The binder covers a largely hydrophobic face of a β-sheet on its target, a DUF3168 domain-containing protein, along with neighbouring loops that carry charged and polar side chains. It is a 72-residue minibinder that meets this surface mainly through helices 1 and 3.

Target sequence: MQTDIFLQKALVDEVKDVLKGYTTLNNGEPVKFNVYPQNLPAKKGKNDEDQFPYVLVCLDEEVIQEEEGDNICSIYFLVGLNDKNENRQGHFDVANVLNLISERFLKKRLIADRFRIQLPVSKKFQEDDTWPKFFGGMTTLWAVNKPMIKETEYD

Starting binder sequence: DPMNRRERRIARVIIRELQNTFEEDDIGSIAELLENNRSARRLARFFARIFLGDDEEIVDRFIEKMKAFARQ

Folding the sequences together gives this model.
Amino acid sequence: MQTDIFLQKALVDEVKDVLKGYTTLNNGEPVKFNVYPQNLPAKKGKNDEDQFPYVLVCLDEEVIQEEEGDNICSIYFLVGLNDKNENRQGHFDVANVLNLISERFLKKRLIADRFRIQLPVSKKFQEDDTWPKFFGGMTTLWAVNKPMIKETEYD
Amino acid sequence: DPMNRRERRIARVIIRELQNTFEEDDIGSIAELLENNRSARRLARFFARIFLGDDEEIVDRFIEKMKAFARQ
Repeated sequence: MQTDIFLQKALVDEVKDVLKGYTTLNNGEPVKFNVYPQNLPAKKGKNDEDQFPYVLVCLDEEVIQEEEGDNICSIYFLVGLNDKNENRQGHFDVANVLNLISERFLKKRLIADRFRIQLPVSKKFQEDDTWPKFFGGMTTLWAVNKPMIKETEYD
Repeated sequence: DPMNRRERRIARVIIRELQNTFEEDDIGSIAELLENNRSARRLARFFARIFLGDDEEIVDRFIEKMKAFARQ
């Protein structure tokens, strides 16, 4: 398995754990998040309600440093909610979900015992609403080491 | 102006999000959606900014490339 794909799968699992049992701020209701790698699954039907709410975990780029440095992998997180409350305040949960995910990563730092989050973490929110659907995004960077023989020898 | 591999991956993600949000099953209809629906254009620009940053000219150019890509 390619290192970036393994990172993506590990981050999917981490996000699922973070959002297990999530209760919305805007409506006080329990929801089950769908967490998908890269793409929403194919869907046939009148609408996409089964896919919402979701988090996509998207591979972007791997920046290969010169010979001796860590590779840096860029991962995006896209949040989509379907919040039909007429107050049009679904962004509360977009922000909260992104904050919960980033807090987990910044407290834990290492995912799967080998992928270290780097700064910065960038979040972007819509300027307008697309009620009843609400979206947000987060960009993260991860050091994806080759095994460090010297470090292992000194442990 | 053809899209590189990274731009094509980004375009596919954005097109899928638009298809789901506006219930468009045919990828060929996405170009028309972007021409005719302000909410769709604004959402597409939001997603593009996540991937490409906040430079309006870069985002605008990407949206035009994405429309051409969807027509293929």

All structures and outcomes here are computed predictions, plausible but not confirmed by measurement. Each variant makes one or more swaps in the running best, which at first is the starting binder, and is compared with it.

## Variant 1: Phe51→Tyr

Binder Phe51, on helix 3, rests against target Tyr76 and Leu78, and its backbone hydrogen-bonds to Tyr76. What does adding a hydroxyl to its ring do?

Prediction: The rank is about the same, and the swap is not kept. Tyrosine holds on to target Tyr76 but loses Leu78. Elsewhere, binder Arg16 gains contacts, including a salt bridge to target Asp48, while binder Arg6 lets go of target Glu61. These changes may offset one another.

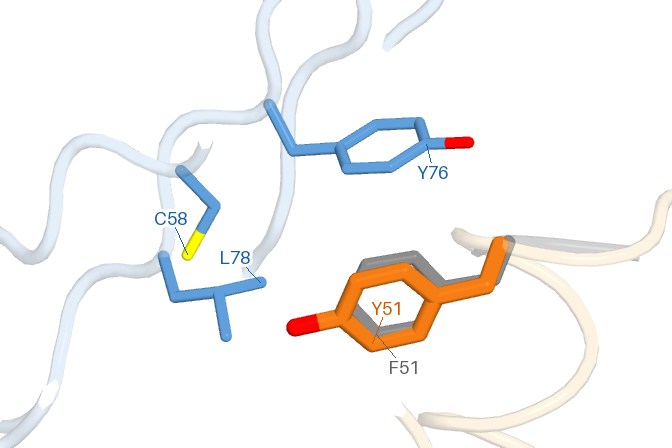
Phe51→Tyr, with the old side chain in gray, the new one in orange, and target Cys58, Tyr76 and Leu78 in blue. These views use one predicted model apiece and draw its polar contacts as dashes; only those that persist from model to model count as bonds in the text.

## Variant 2: Arg49→Val

Binder Arg49, on helix 3, forms a salt bridge with target Glu127. How does a short, nonpolar valine fare here?

Prediction: This variant ranks lower and is dropped. Valine touches target Lys124, but the bridge to Glu127 disappears, as does the one from binder Asp54 to Lys124. Lost charge pairing is the likely cost.

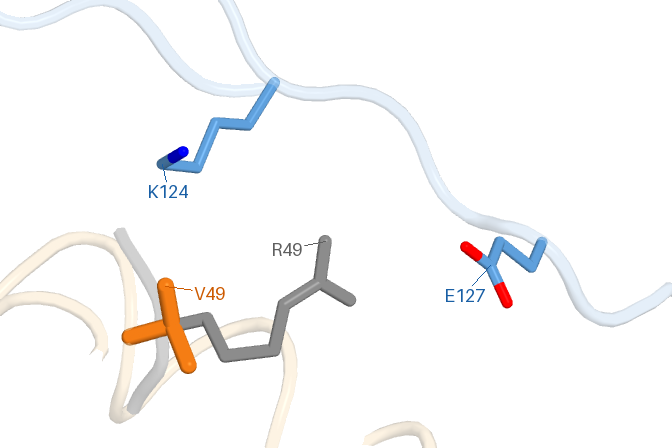
Arg49→Val beside target Lys124 and Glu127.

## Variant 3: Asn20→Arg

On helix 1, binder Asn20 lies against target Leu40, and its backbone hydrogen-bonds to target Lys133. Does a long, positive side chain change the outcome?

Prediction: The variant comes out level, so the running best stands. Arginine keeps target Leu40, reaches Phe52 and hydrogen-bonds to Gln51, but the bond to Lys133 goes. It seems to be an even trade.

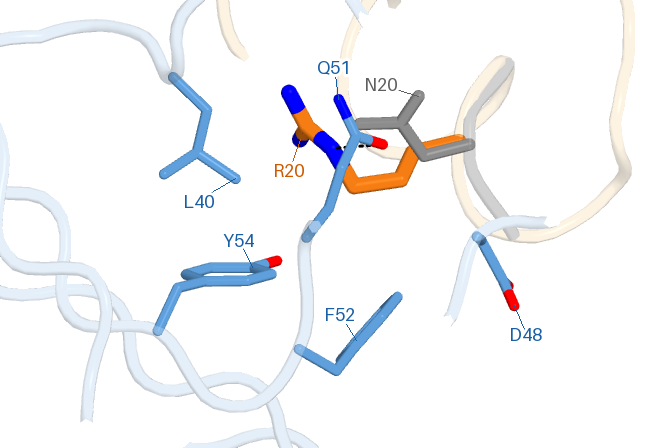
Asn20→Arg with target Leu40, Gln51 and Phe52.

## Variant 4: Arg16→Trp, Glu23→Leu and Arg49→Tyr

Binder Arg16, on helix 1, hydrogen-bonds to the backbone of target Leu40 and Pro41. Glu23, in a binder loop, grazes target Asn47, and binder Arg49 pairs with target Glu127. What happens when all three become uncharged?

Prediction: The result is a poorer predicted binder, and no swap is kept. Trp16 lies against target Leu40, Lys43 and Gln51 without the backbone bonds, Leu23 finds no steady partner, and Tyr49 trades its salt bridge for contact with target Lys124. Lost polar interactions may be responsible, but no single swap can be blamed.

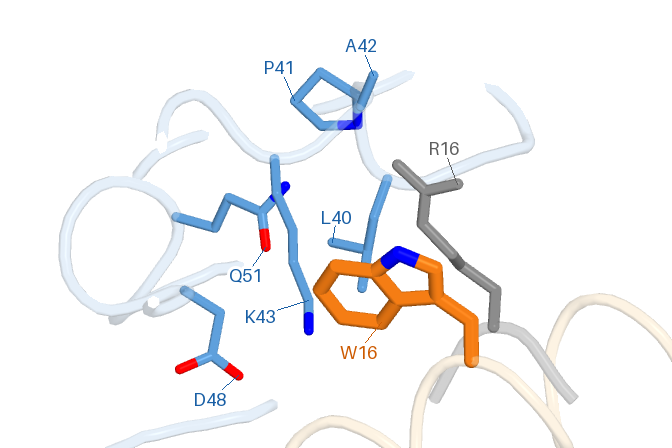
Arg16→Trp with target Leu40, Pro41, Lys43 and Gln51.

## Variant 5: Glu17→Gln

Binder Glu17, on helix 1, hydrogen-bonds to target Tyr54. What follows from removing its charge while keeping its shape?

Prediction: The variant comes out far ahead and becomes the running best. Gln17 still bonds to target Tyr54, and nearby contacts shift, with binder Arg16 reaching target Gln51 and binder Thr21 reaching target Thr130. The likely explanation lies in the surroundings, which include target Leu40, Leu56 and Leu78. Taking a carboxylate out of water and placing it among such nonpolar groups is costly, and a neutral amide pays much less.

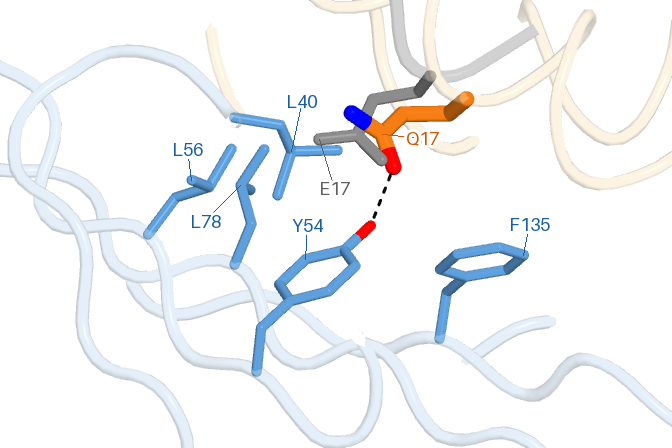
Glu17→Gln among target Leu40, Tyr54, Leu56, Leu78 and Phe135.

## Variant 6: Phe46→Ser

From helix 3, binder Phe46 lies across target Lys124, Phe125, Gln126, Phe135 and Gly136. What is the effect of a small, polar serine?

Prediction: The predicted effect is strongly negative, and phenylalanine stays. Serine touches target Gln126 and hydrogen-bonds to Asp128, but leaves the rest of the patch. That bond apparently cannot replace the surface buried by the ring.

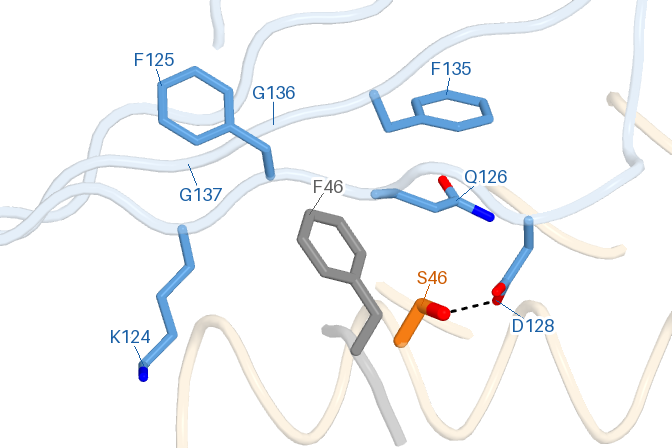
Phe46→Ser with target Lys124, Gln126, Asp128 and Phe135.

## Variant 7: Phe47→Trp

Binder Phe47, next along helix 3, presses against target Leu78 and Phe135. How does a larger aromatic side chain do?

Prediction: It gives a better predicted binder, so Trp47 joins Gln17 in the running best. Tryptophan keeps the same partners, while binder Gln17 now nestles against target Leu40 and Tyr54. The broader ring probably fills this hydrophobic space more fully and may help seat helix 1.

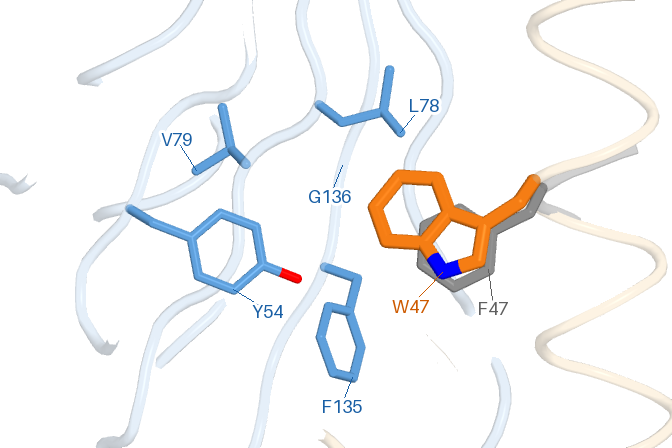
Phe47→Trp with target Tyr54, Leu78, Phe135 and Gly136.

## Variant 8: Phe46→Gln

Binder Phe46 still spans the target patch around Lys124 and Phe135. Can glutamine, polar but longer than serine, take its place?

Prediction: The variant ranks far lower and is discarded. No reliable bound arrangement emerges, so there are no new contacts to read. Taken with the serine result, this suggests a need for a large nonpolar surface here.

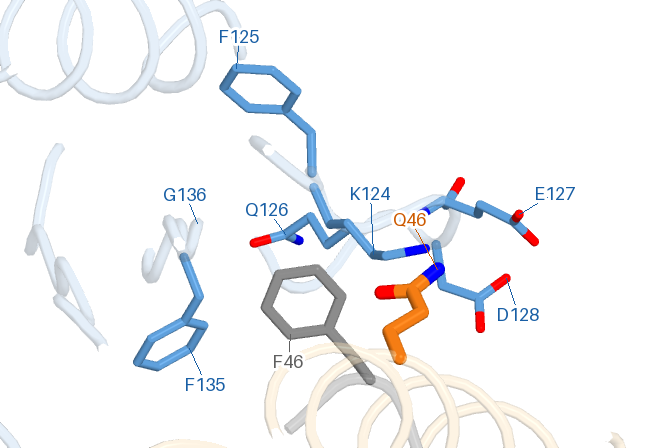
Phe46→Gln with target Lys124, Phe125, Gln126 and Phe135.

## Variant 9: Arg42→Asn

Binder Arg42, on helix 3, leans on target Asp128 and forms a salt bridge with it. What does a short, neutral amide do instead?

Prediction: The predicted effect is neutral, and the running best is unchanged. Asparagine still touches target Asp128 and hydrogen-bonds to it, which appears to serve as well as the charge pair.

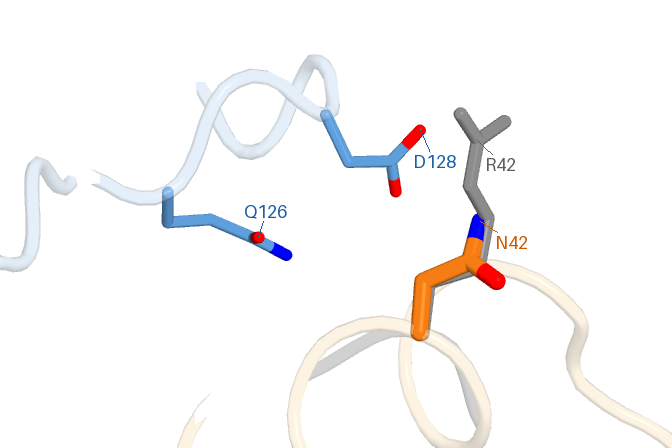
Arg42→Asn beside target Gln126 and Asp128.

## Variant 10: Arg12→Glu

Binder Arg12, on helix 1, only brushes target Asn39. Does reversing its charge matter?

Prediction: The rank hardly moves, and arginine stays. Glutamate also just brushes target Asn39, so this position is probably too peripheral for its charge to count.

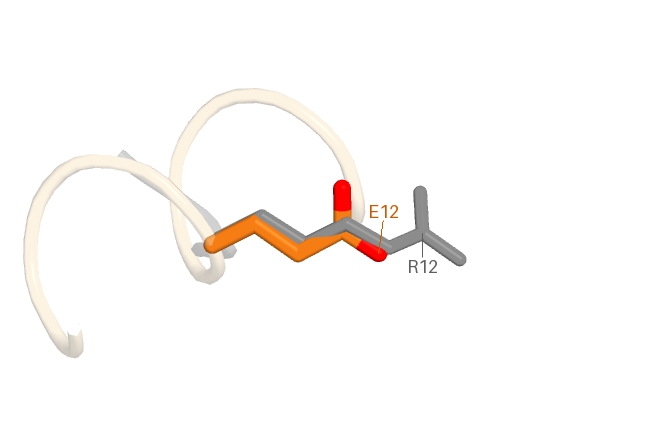
Arg12→Glu, with no target residue near enough to be drawn.

## Variant 11: Val13→Ile

Binder Val13, on helix 1, is in light contact with target Gln38, Asn39, Leu56, Cys58 and Leu78. What comes of an extra carbon?

Prediction: Predicted binding is about the same, and valine remains. Isoleucine settles against target Cys58, so the added bulk seems to fit without bringing a clear benefit.

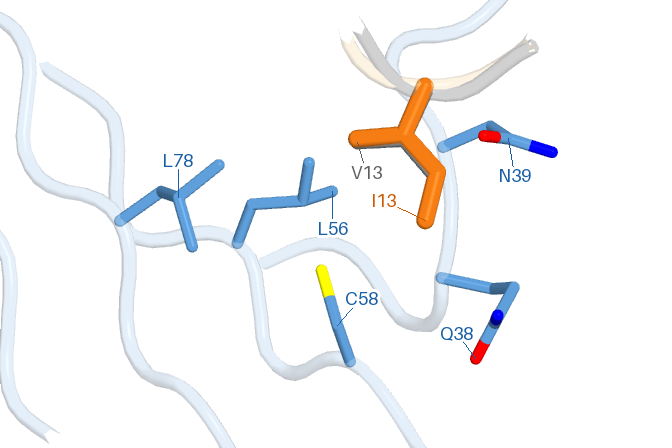
Val13→Ile among target Gln38, Asn39, Leu56, Cys58 and Leu78.

## Variant 12: Arg5→His

Early in helix 1, binder Arg5 makes glancing contact with target Glu61. How does histidine compare?

Prediction: The two rank about equally, and the swap is left behind. Histidine has no lasting contact with the target, but there was probably little to lose.

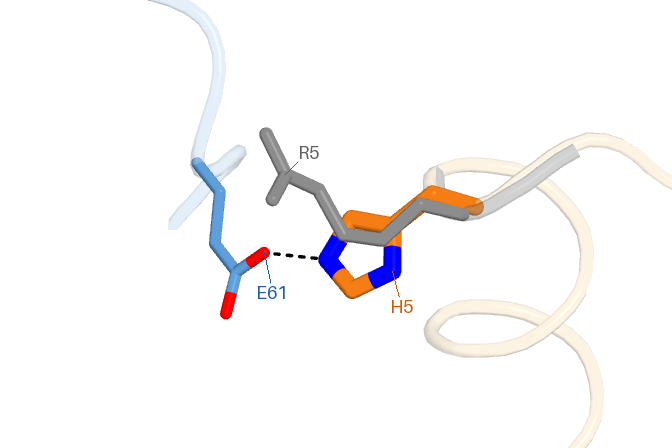
Arg5→His near target Glu61.

## Variant 13: Gln19→Met, Asn20→Ala and Arg42→Asn

On helix 1, binder Gln19 grazes target Asp48, while binder Asn20 now touches target Leu40 and Phe52 and hydrogen-bonds to Gln51. Binder Arg42 pairs with target Asp128. What do these swaps do together?

Prediction: The combination ranks higher, and all three enter the running best. Met19 has no steady partner, Ala20 only skims the target, and Asn42 hydrogen-bonds to target Asp128. Elsewhere, binder Val13 gains contact with target Gln38 and Asn39, and binder Gln17 with target Leu56.

Alanine is small and favors helices, so it may let helix 1 settle closer. Arg42→Asn was neutral alone, which points toward the other swaps, but neither is isolated.

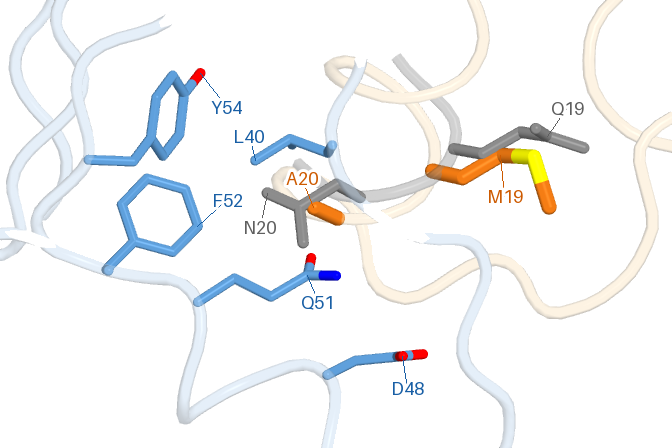
Asn20→Ala and Gln19→Met with target Leu40, Asp48, Gln51 and Phe52.

## Variant 14: Gln17→Leu

Binder Gln17 now sits against target Leu40, Tyr54 and Leu56 and hydrogen-bonds to Tyr54. What if its side chain becomes wholly nonpolar?

Prediction: Neither design comes out clearly ahead, so glutamine stays. Leucine keeps the same neighbours without the hydrogen bond. This supports the idea that the earlier gain here came from removing the charge.

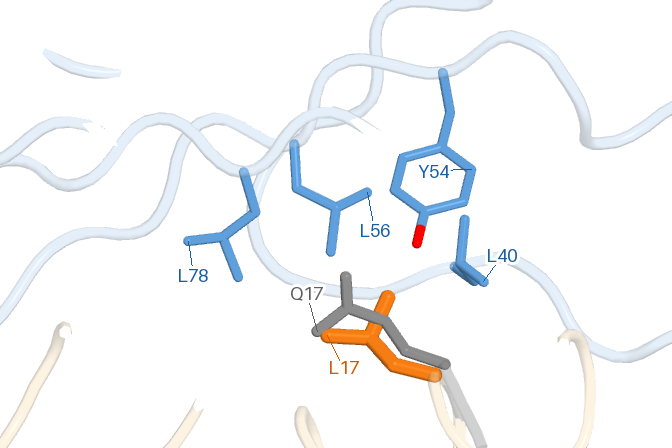
Gln17→Leu among target Leu40, Tyr54, Leu56 and Leu78.

## Variant 15: Val13→Leu

Binder Val13 now fits against target Gln38 and Cys58, with its backbone hydrogen-bonded to target Asn39. How does leucine, which branches farther out, fare?

Prediction: The swap is predicted to weaken binding and is dropped. Leucine keeps target Cys58 but loses Gln38 and Asn39, and binder Gln17 slips off target Leu40. Since the equally large isoleucine was tolerated, shape may matter more than size, though that swap was made in an earlier design.

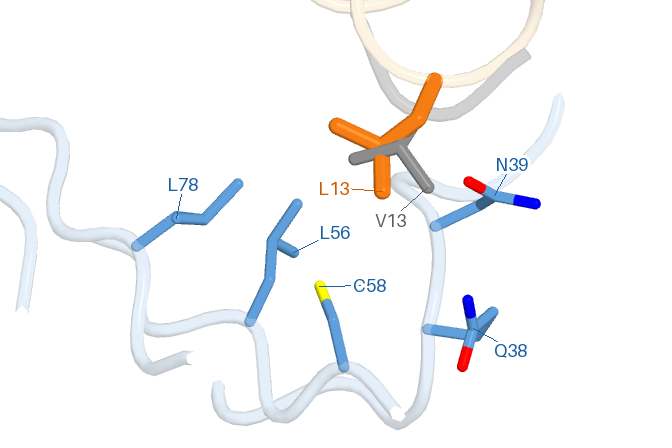
Val13→Leu with target Gln38, Asn39 and Cys58.

## Variant 16: Phe51→Met

Binder Phe51 now contacts target Cys58, Tyr76 and Leu78. What happens when a flexible, nonpolar chain replaces its ring?

Prediction: The variant is a comparable predicted binder and is not carried forward. Methionine covers target Tyr76 and Leu78, and its backbone hydrogen-bonds to Tyr76. Hydrophobic contact seems sufficient here, with or without a ring.

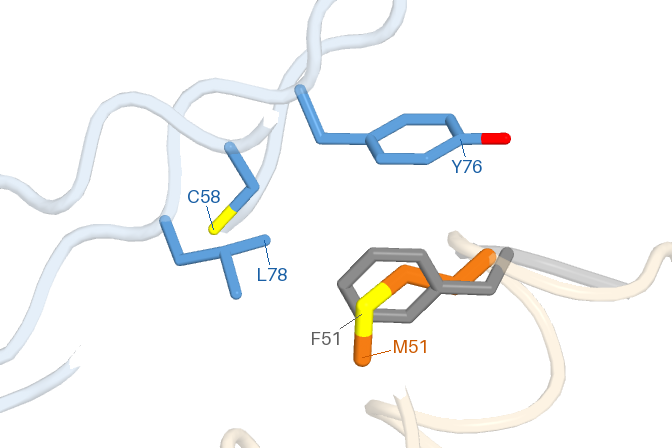
Phe51→Met with target Cys58, Tyr76 and Leu78.

## Variant 17: Ser39→Tyr

Binder Ser39, on helix 3, hydrogen-bonds to the backbone of target Asp129. What does carrying the hydroxyl on a large ring do?

Prediction: This variant comes out behind, and serine stays. Tyrosine loses the bond and merely grazes target Asp128 and Asp129. Its hydroxyl probably lies too far from the helix to meet the same backbone group.

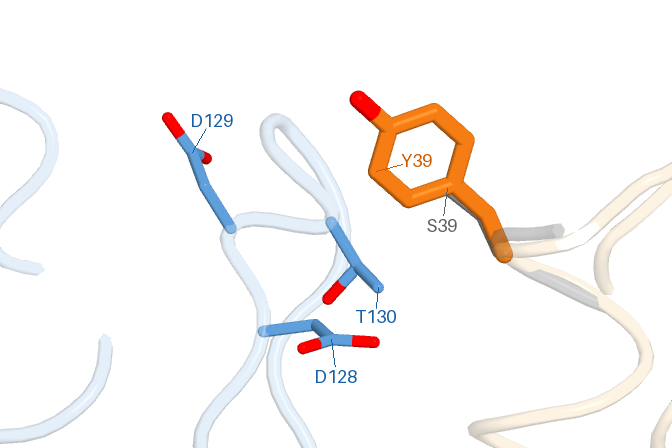
Ser39→Tyr near target Asp128, Asp129 and Thr130.

## What this target wants

The overall best is variant 13, which ranks far higher than the start and carries Glu17→Gln, Gln19→Met, Asn20→Ala, Arg42→Asn and Phe47→Trp.

Final binder sequence: DPMNRRERRIARVIIRQLMATFEEDDIGSIAELLENNRSARNLARFWARIFLGDDEEIVDRFIEKMKAFARQ

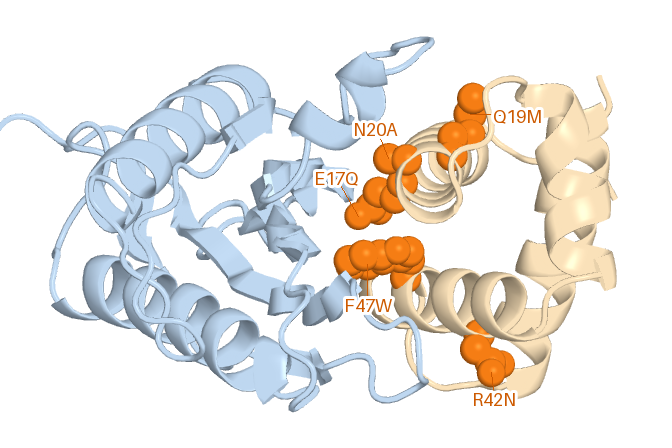
The final complex, with the target in pale blue, the binder in pale orange, and side chains that differ from the start as orange spheres.

On binder helix 3, the predictions favor large hydrophobic side chains against the sheet: phenylalanine at 46 by target Lys124 and Phe135, tryptophan at 47 over target Leu78 and Phe135, and an aromatic residue or methionine at 51 by target Tyr76. Binder Leu43 and Ile50 complete this face, though neither is varied. At its edge, they favor polar partners for the target's acidic loop, with serine at 39, asparagine or arginine at 42, and arginine at 49.

On binder helix 1, they favor uncharged glutamine or leucine at 17 by target Tyr54, a compact valine at 13, and Met19 with Ala20 as part of a combined change. Binder Arg6 and Arg16 supply polar contacts, while positions 5 and 12 appear tolerant.

Above all, the predictions argue against a negative charge at binder position 17 and a polar replacement for Phe46. They also disfavor leucine at 13, tyrosine at 39 and valine at 49.